Tuning a minibinder against shikimate kinase

The target is shikimate kinase from Thermus thermophilus.

Target sequence: MARLEVPRPATFVTLTGFMGVGKSRIGRELARALMLHFIDLDRYIERRTGISIPDIFRHLGEEAFRRMEKEAVRELVGKDYLVLSLGGGTFMDPESQKALLGRGPVVALWASPETILERAMRKPGERPLLQVENPLERIRTLLEARAPVYRKAHIHVSTDGRRVEEVVEEIVEKLWRHAEARGA

Starting binder sequence: LKELIEIARQQAYNYAELTAFLQGEIDSGKSKYLEELEKAAKIARAMIKFFFKVQDILEELAAQ

Here is the predicted structure of the unmutated complex.
């Protein structure tokens, strides 16, 4: 079955950022715009194991989940034609970070702590790290700790107060700029 | 009692790893043993649930 080759700025794109910044929704629309496959890493882990992330944390613990994340990244970097949206903590793992930065452009999405809280509260059972008494303070603390690592991404885009289409257009533009800088 | 809880947790983890491997082979679409892999994955998932339940019972006992 023959197919026209479509010009793309990249054939493997990673989306990172804190939970609640819109990685999955933006990632799906980005994949559609670039004619790439889309994988949400958290959903991928749940499908592969048959266990919800809250149940993994409850019964197996966070360390077990981080091992599952690491293994999933190792497998997925071997694929092509993919937009991969990471979990909120995935990019914190040095091995995963190195593999993803070397595999293709990494896009960090940003949002304010208030926006993150609002979006995370839509599905409270799916965010074990926010099942605490003061989730806004937890978000601020985690974001401050993680922000230096997210800054290592190649491309940065804010999602606050913006439509998904506007964010995707900026990502695509910046992906082309990134590809041109690398001599693609 | 802590040791028994840890044994149950480790077994659940082991079956979760097995499930992930089997599901990966199923999803590849390349195996000629699809029916056998699906049966094995179903059993592995049942074992996860079994050890989660054992873990829950033991943790409840330890909390008394």
């Amino acid at each position: 079955m023959a197919r026209l080759e479509v010009p793309r700025p990249a054939t493997f794109v990673t989306l990172t950022g804190f939970m609640g910044v819109g990685k999955s929704r933006i990632g799906r629309e980005l994949a559609r715009a670039l004619m790439l496959h889309f994988i949400d890493l958290d959903r991928y882990i749940e499908r592969r194991t048959g266990i919800s992330i809250p149940d993994i944390f409850r019964h197996l613990g966070e360390e077990a989940f981080r091992r599952m994340e690491k293994e999933a990244v190792r497998e997925l970097v071997g694929k092509d034609y993919l937009v991969l949206s990471l979990g909120g903590g995935t990019f914190m793992d040095p091995e995963s970070q190195k593999a993803l930065l070397g595999r293709g452009p990494v896009v960090a999405l940003w949002a304010s702590p208030e926006t993150i809280l609002e979006r995370a509260m839509r599905k409270p059972g799916e965010r074990p790290l926010l099942q605490v008494e003061n989730p806004l303070e937890r978000i601020r603390t985690l974001l401050e700790a993680r922000a230096p690592v997210y800054r290592k991404a190649h491309i940065h885009v804010s999602t606050d107060g913006r439509r998904v289409e506007e964010v995707v257009e900026e990502i695509v533009e910046k992906l082309w700029r990134h590809a041109e800088a690398r001599g693609a | 009692l802590k040791e028994l809880i840890e044994i149950a947790r480790q077994q659940a983890y082991n079956y979760a790893e097995l499930t992930a491997f089997l599901q990966g082979e199923i999803d590849s679409g390349k195996s000629k043993y699809l029916e056998e892999l699906e049966k094995a994955a179903k059993i592995a998932r049942a074992m996860i649930k079994f050890f989660f339940k054992v873990q829950d019972i033991l943790e409840e006992l330890a909390a008394q």

All structures and effects on binding described here come from computational prediction, not from laboratory measurement.

With the starting binder as the baseline, does A20P together with F52V weaken or strengthen binding to the target?

Prediction: It weakens binding greatly, and the baseline stays. In the binder's first helix, A20 rests against target R48 and hydrogen bonds to it through the backbone. In the second helix, F52 lies against target I51, H59 and L60. The variant cannot be placed reliably on the target. Proline may distort the helix and valine may be too short to replace the ring, but their effects cannot be separated here.

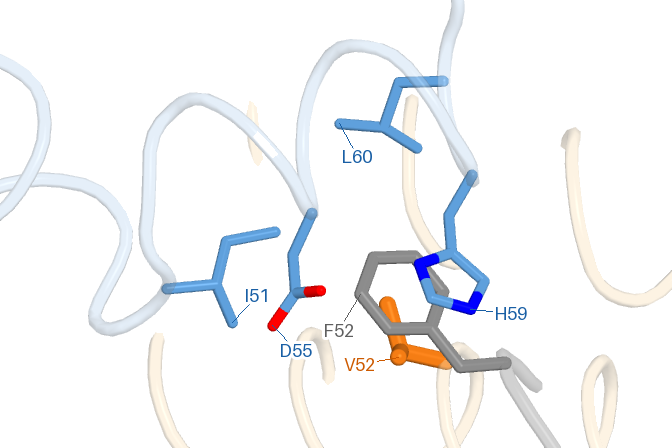
Binder mutation F52V, with the old side chain in gray, the new one in orange, and target I51, D55, H59 and L60 in blue. Throughout, dashed lines are the polar contacts of just the one model drawn; the text goes by what most predictions agree on, which may be fewer bonds.

Is R9A with D56V favourable or unfavourable for binding?

Prediction: Neither; it looks neutral and is not carried forward. Binder R9 leans on target H59 and L60 and hydrogen bonds to the L60 backbone, while binder D56 makes a salt bridge with target R58 and a hydrogen bond to H59. Alanine and valine only graze these partners. Other binder residues may compensate, since E59 picks up a salt bridge with target R58 and Q55 gains a hydrogen bond to target H59.

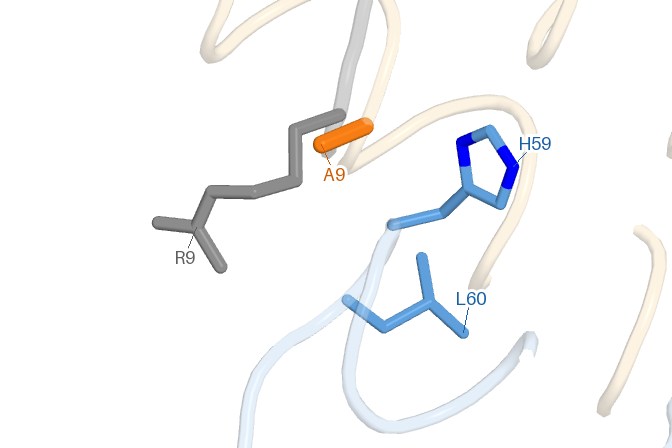
Binder mutation R9A beside target H59 and L60.

Does Y13V with D27A leave binding unchanged?

Prediction: No, binding goes down, so both mutations are dropped. Binder Y13 covers a nonpolar patch formed by target L60, A64 and M68, and binder D27 forms a salt bridge with target R47. The variant has no dependable bound structure. Losing the ring's reach, the negative charge or both could account for the decline.

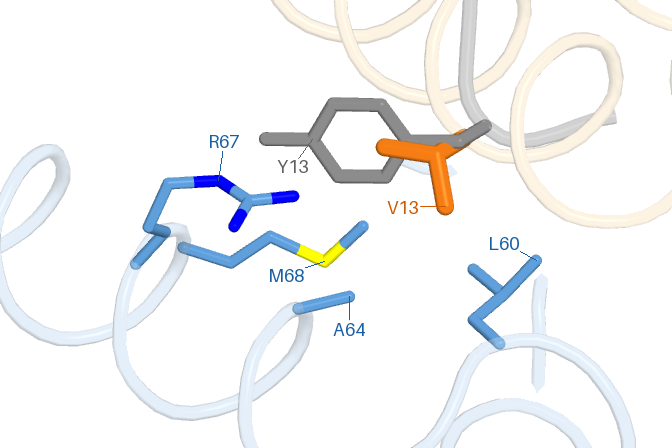
Binder mutation Y13V with target L60, A64, R67 and M68.

Does F52Q on its own weaken or strengthen binding?

Prediction: It weakens binding sharply, and F52 stays. With glutamine replacing the ring that meets target I51, H59 and L60, the binder's position becomes uncertain. This single mutation shows that position 52 matters in its own right, probably because a flexible polar amide is a poor partner for isoleucine and leucine.

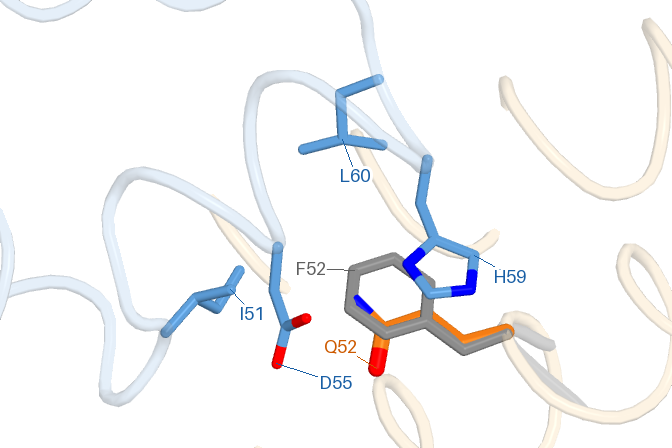
Binder mutation F52Q, overlaid on the baseline pose, with target I51, D55, H59 and L60.

Is A20S with F21A favourable or unfavourable for binding?

Prediction: Strongly unfavourable, and neither is kept. Binder A20 sits against target R48, whereas binder F21 has no lasting contact with the target. No trustworthy complex emerges for the variant. Serine favours helices less than alanine does, and removing a phenyl ring could alter the binder's own packing, but either explanation is conjecture.

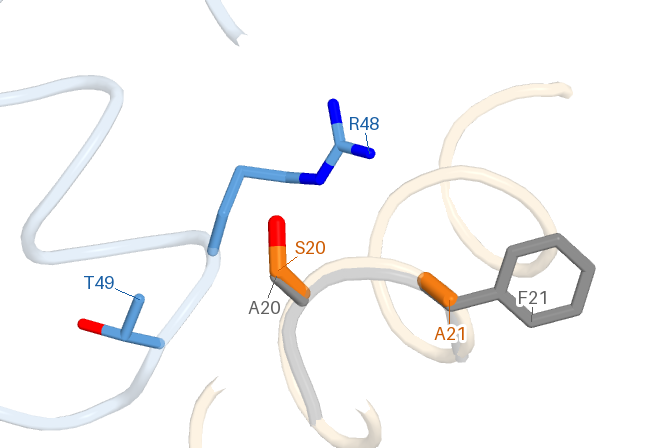
Binder mutations A20S and F21A, overlaid on the baseline pose, with target R48 and T49.

Does R9M with Y13F leave binding unchanged?

Prediction: No, binding goes down, and the baseline holds. Binder R9 and Y13 both touch target L60, and the variant's placement is too uncertain to show new contacts. Methionine cannot supply arginine's hydrogen bond, and phenylalanine lacks tyrosine's hydroxyl. The earlier tolerance of R9A casts some suspicion on Y13F, though neither mutation is tested alone.

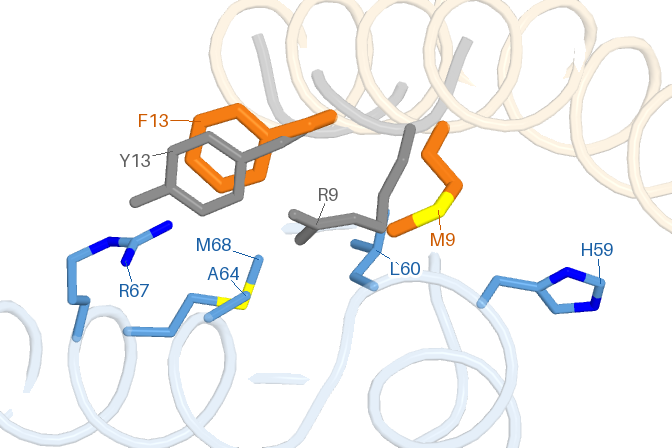
Binder mutations Y13F and R9M with target H59, L60, A64, R67 and M68.

Does D27F with D56E weaken or strengthen binding?

Prediction: It weakens binding greatly, so both aspartates remain. Binder D27 and D56 pair with target R47 and R58, respectively, and the variant finds no clear binding position. Phenylalanine trades a charge for bulk, while glutamate keeps its charge but holds it one carbon farther out. Either could upset the fit.

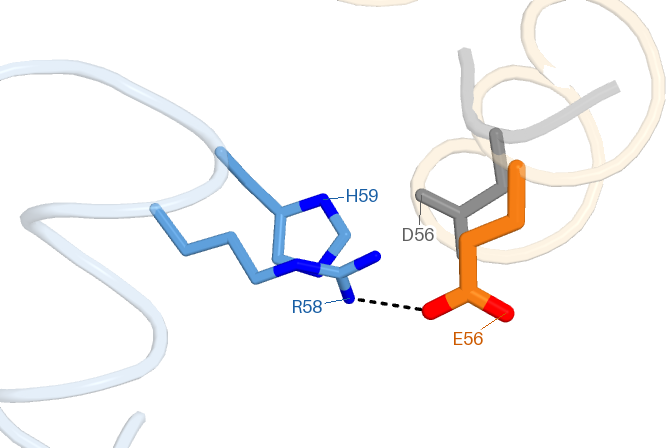
Binder mutation D56E beside target R58 and H59.

Is Q55N favourable or unfavourable for binding?

Prediction: Unfavourable, and Q55 is retained. This binder glutamine lies against target H59 and hydrogen bonds to its backbone. Asparagine makes no consistent contact, and neighbouring binder D56 also loses its hydrogen bond to H59. The amide group is the same but the side chain is one carbon shorter, so reach appears to be what matters.

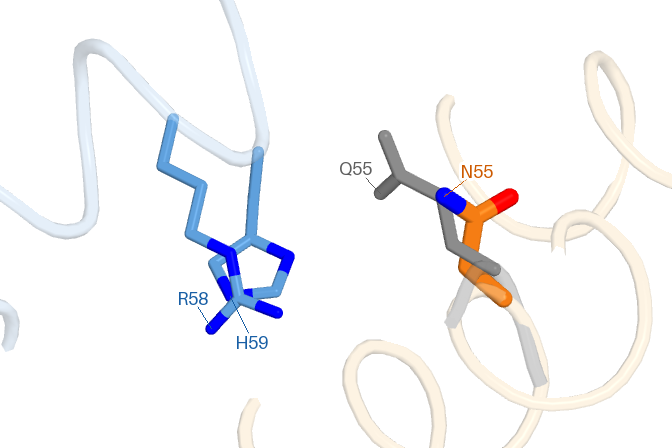
Binder mutation Q55N near target R58 and H59.

Does I48M leave binding unchanged?

Prediction: No, binding falls steeply, and the mutation is discarded. Binder I48, in the second helix, nestles against target I51. With methionine there, the model cannot settle on a bound arrangement. Both residues are hydrophobic, which suggests that this spot depends on isoleucine's compact, branched shape.

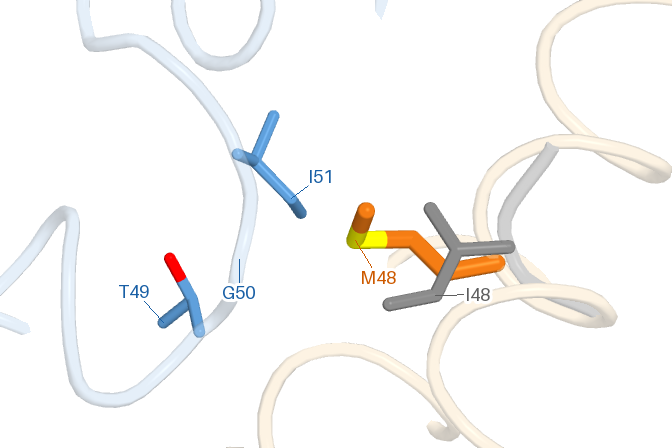
Binder mutation I48M, overlaid on the baseline pose, with target T49, G50 and I51.

Does T19S weaken or strengthen binding?

Prediction: It strengthens binding, and T19S enters the baseline. Binder T19, in the first helix, rests on target T49. Serine keeps that contact and adds a hydrogen bond to the T49 backbone. Shedding threonine's methyl group may let the hydroxyl turn toward its partner.

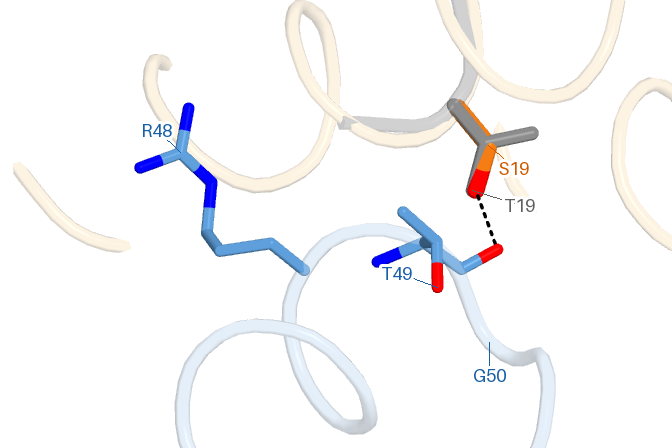
Binder mutation T19S with target R48, T49 and G50.

Is D27I with D56E favourable or unfavourable for binding?

Prediction: Strongly unfavourable, so the T19S baseline stands. In this baseline, binder D27 only brushes target R47 and R48, while binder D56 still bonds with target R58 and H59. The variant's interface is unresolved. D56E has now appeared in two badly weakened models, which hints that its extra length is a problem, but both also replace D27 with a hydrophobic residue.

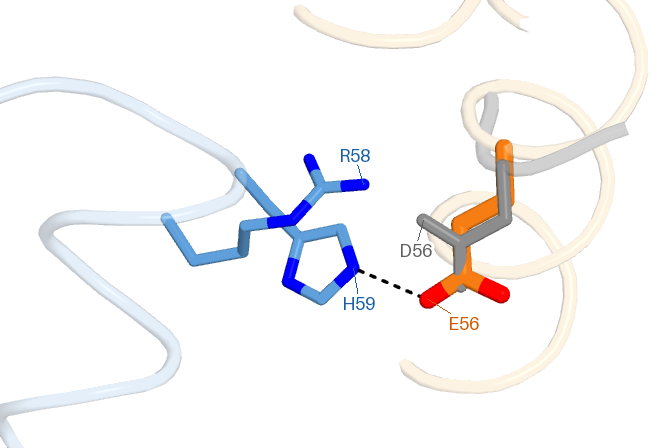
Binder mutation D56E with target R58 and H59.

Does G24W leave binding unchanged?

Prediction: No, binding goes far down, and glycine stays. Binder G24, in the first helix, makes only glancing contact with target R48, whereas tryptophan presses against target R48 and E75. The added contacts do not explain the loss, although so large a ring may crowd this part of the interface.

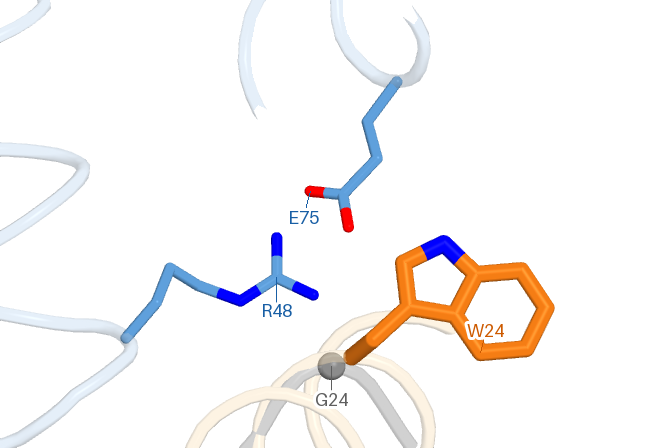
Binder mutation G24W beside target R48 and E75.

Does A20W weaken or strengthen binding?

Prediction: It strengthens binding, and A20W joins T19S in the baseline. Binder A20 engages only target R48. Tryptophan preserves the backbone hydrogen bonds to R48, spreads across target Y44, I45, R48, T49, E71, A72 and E75, and hydrogen bonds to E75. It seems to fill room between target helices that alanine leaves empty, with a ring NH suited to the nearby acid. The earlier losses with proline and serine therefore do not mean that this position needs alanine.

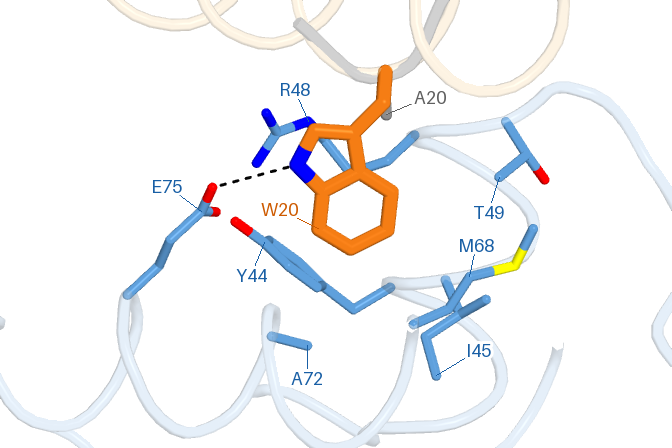
Binder mutation A20W among target Y44, I45, R48, T49, M68, A72 and E75.

Is F21K with A41L favourable or unfavourable for binding?

Prediction: Favourable, and both are carried forward. Binder position 21 only skims target R48 as either phenylalanine or lysine, and binder position 41, in the second helix, has no stable target contact before or after. The contacts leave the gain unexplained. Lysine may suit an exposed site and leucine may improve packing within the binder, but neither can be credited alone.

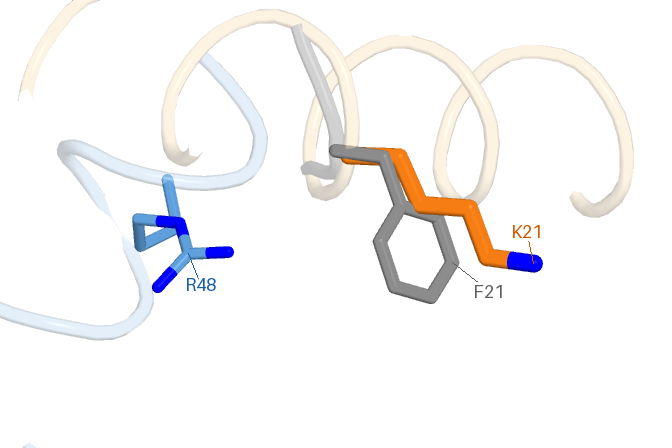
Binder mutation F21K near target R48.

Does D56N leave binding unchanged?

Prediction: Yes, it is about unchanged, and the baseline keeps D56. Asparagine gives up the salt bridge to target R58 and the hydrogen bond to target H59, barely reaching either. Binder Y13 also loses its packing against target R67, while binder Q55 gains a hydrogen bond to H59. Together with the neutral variant containing D56V, this suggests that the charge at position 56 is dispensable.

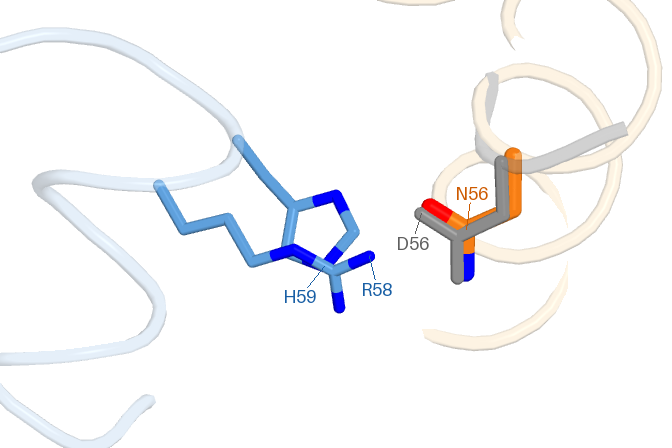
Binder mutation D56N beside target R58 and H59.

The best design overall carries T19S, A20W, F21K and A41L. It is predicted to bind far better than the starting binder, and its interface is modelled with confidence.

Final binder sequence: LKELIEIARQQAYNYAELSWKLQGEIDSGKSKYLEELEKALKIARAMIKFFFKVQDILEELAAQ

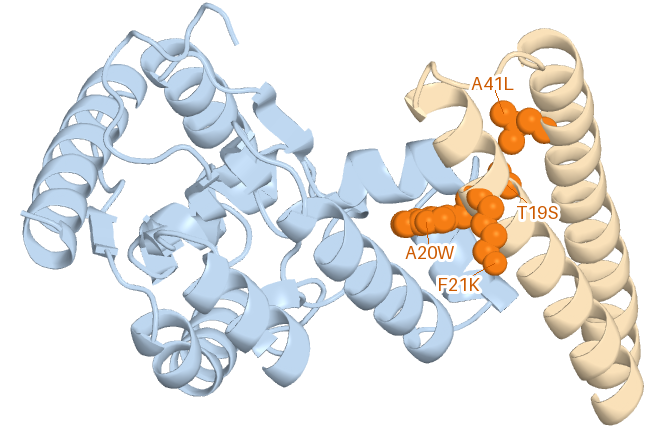
The whole final complex, with the target in pale blue, the binder in pale orange, and side chains that differ from the start as orange spheres.

Against this target, the predictions favour well-fitted hydrophobic anchors supported by hydrogen bonds to the target backbone. On the binder's first helix, they favour tryptophan at 20, reaching from target Y44 and I45 across to E75, and a small hydroxyl side chain at 19 beside target T49. On the second helix, they favour branched isoleucine at 48 against target I51, an aromatic ring at 52 over target I51, H59 and L60, and glutamine's full length at 55. Binder Y13, D27 and the pair K21 and L41 are also preferred, although that evidence comes only from combined mutations. The charges at binder positions 9 and 56 appear more negotiable.

The predictions argue against tryptophan at binder position 24, methionine at 48, a polar replacement at 52 and a shorter amide at 55. Proline or serine at 20, valine at 52 and glutamate at 56 also deserve caution, as each appears only in paired mutations with much weaker predicted binding.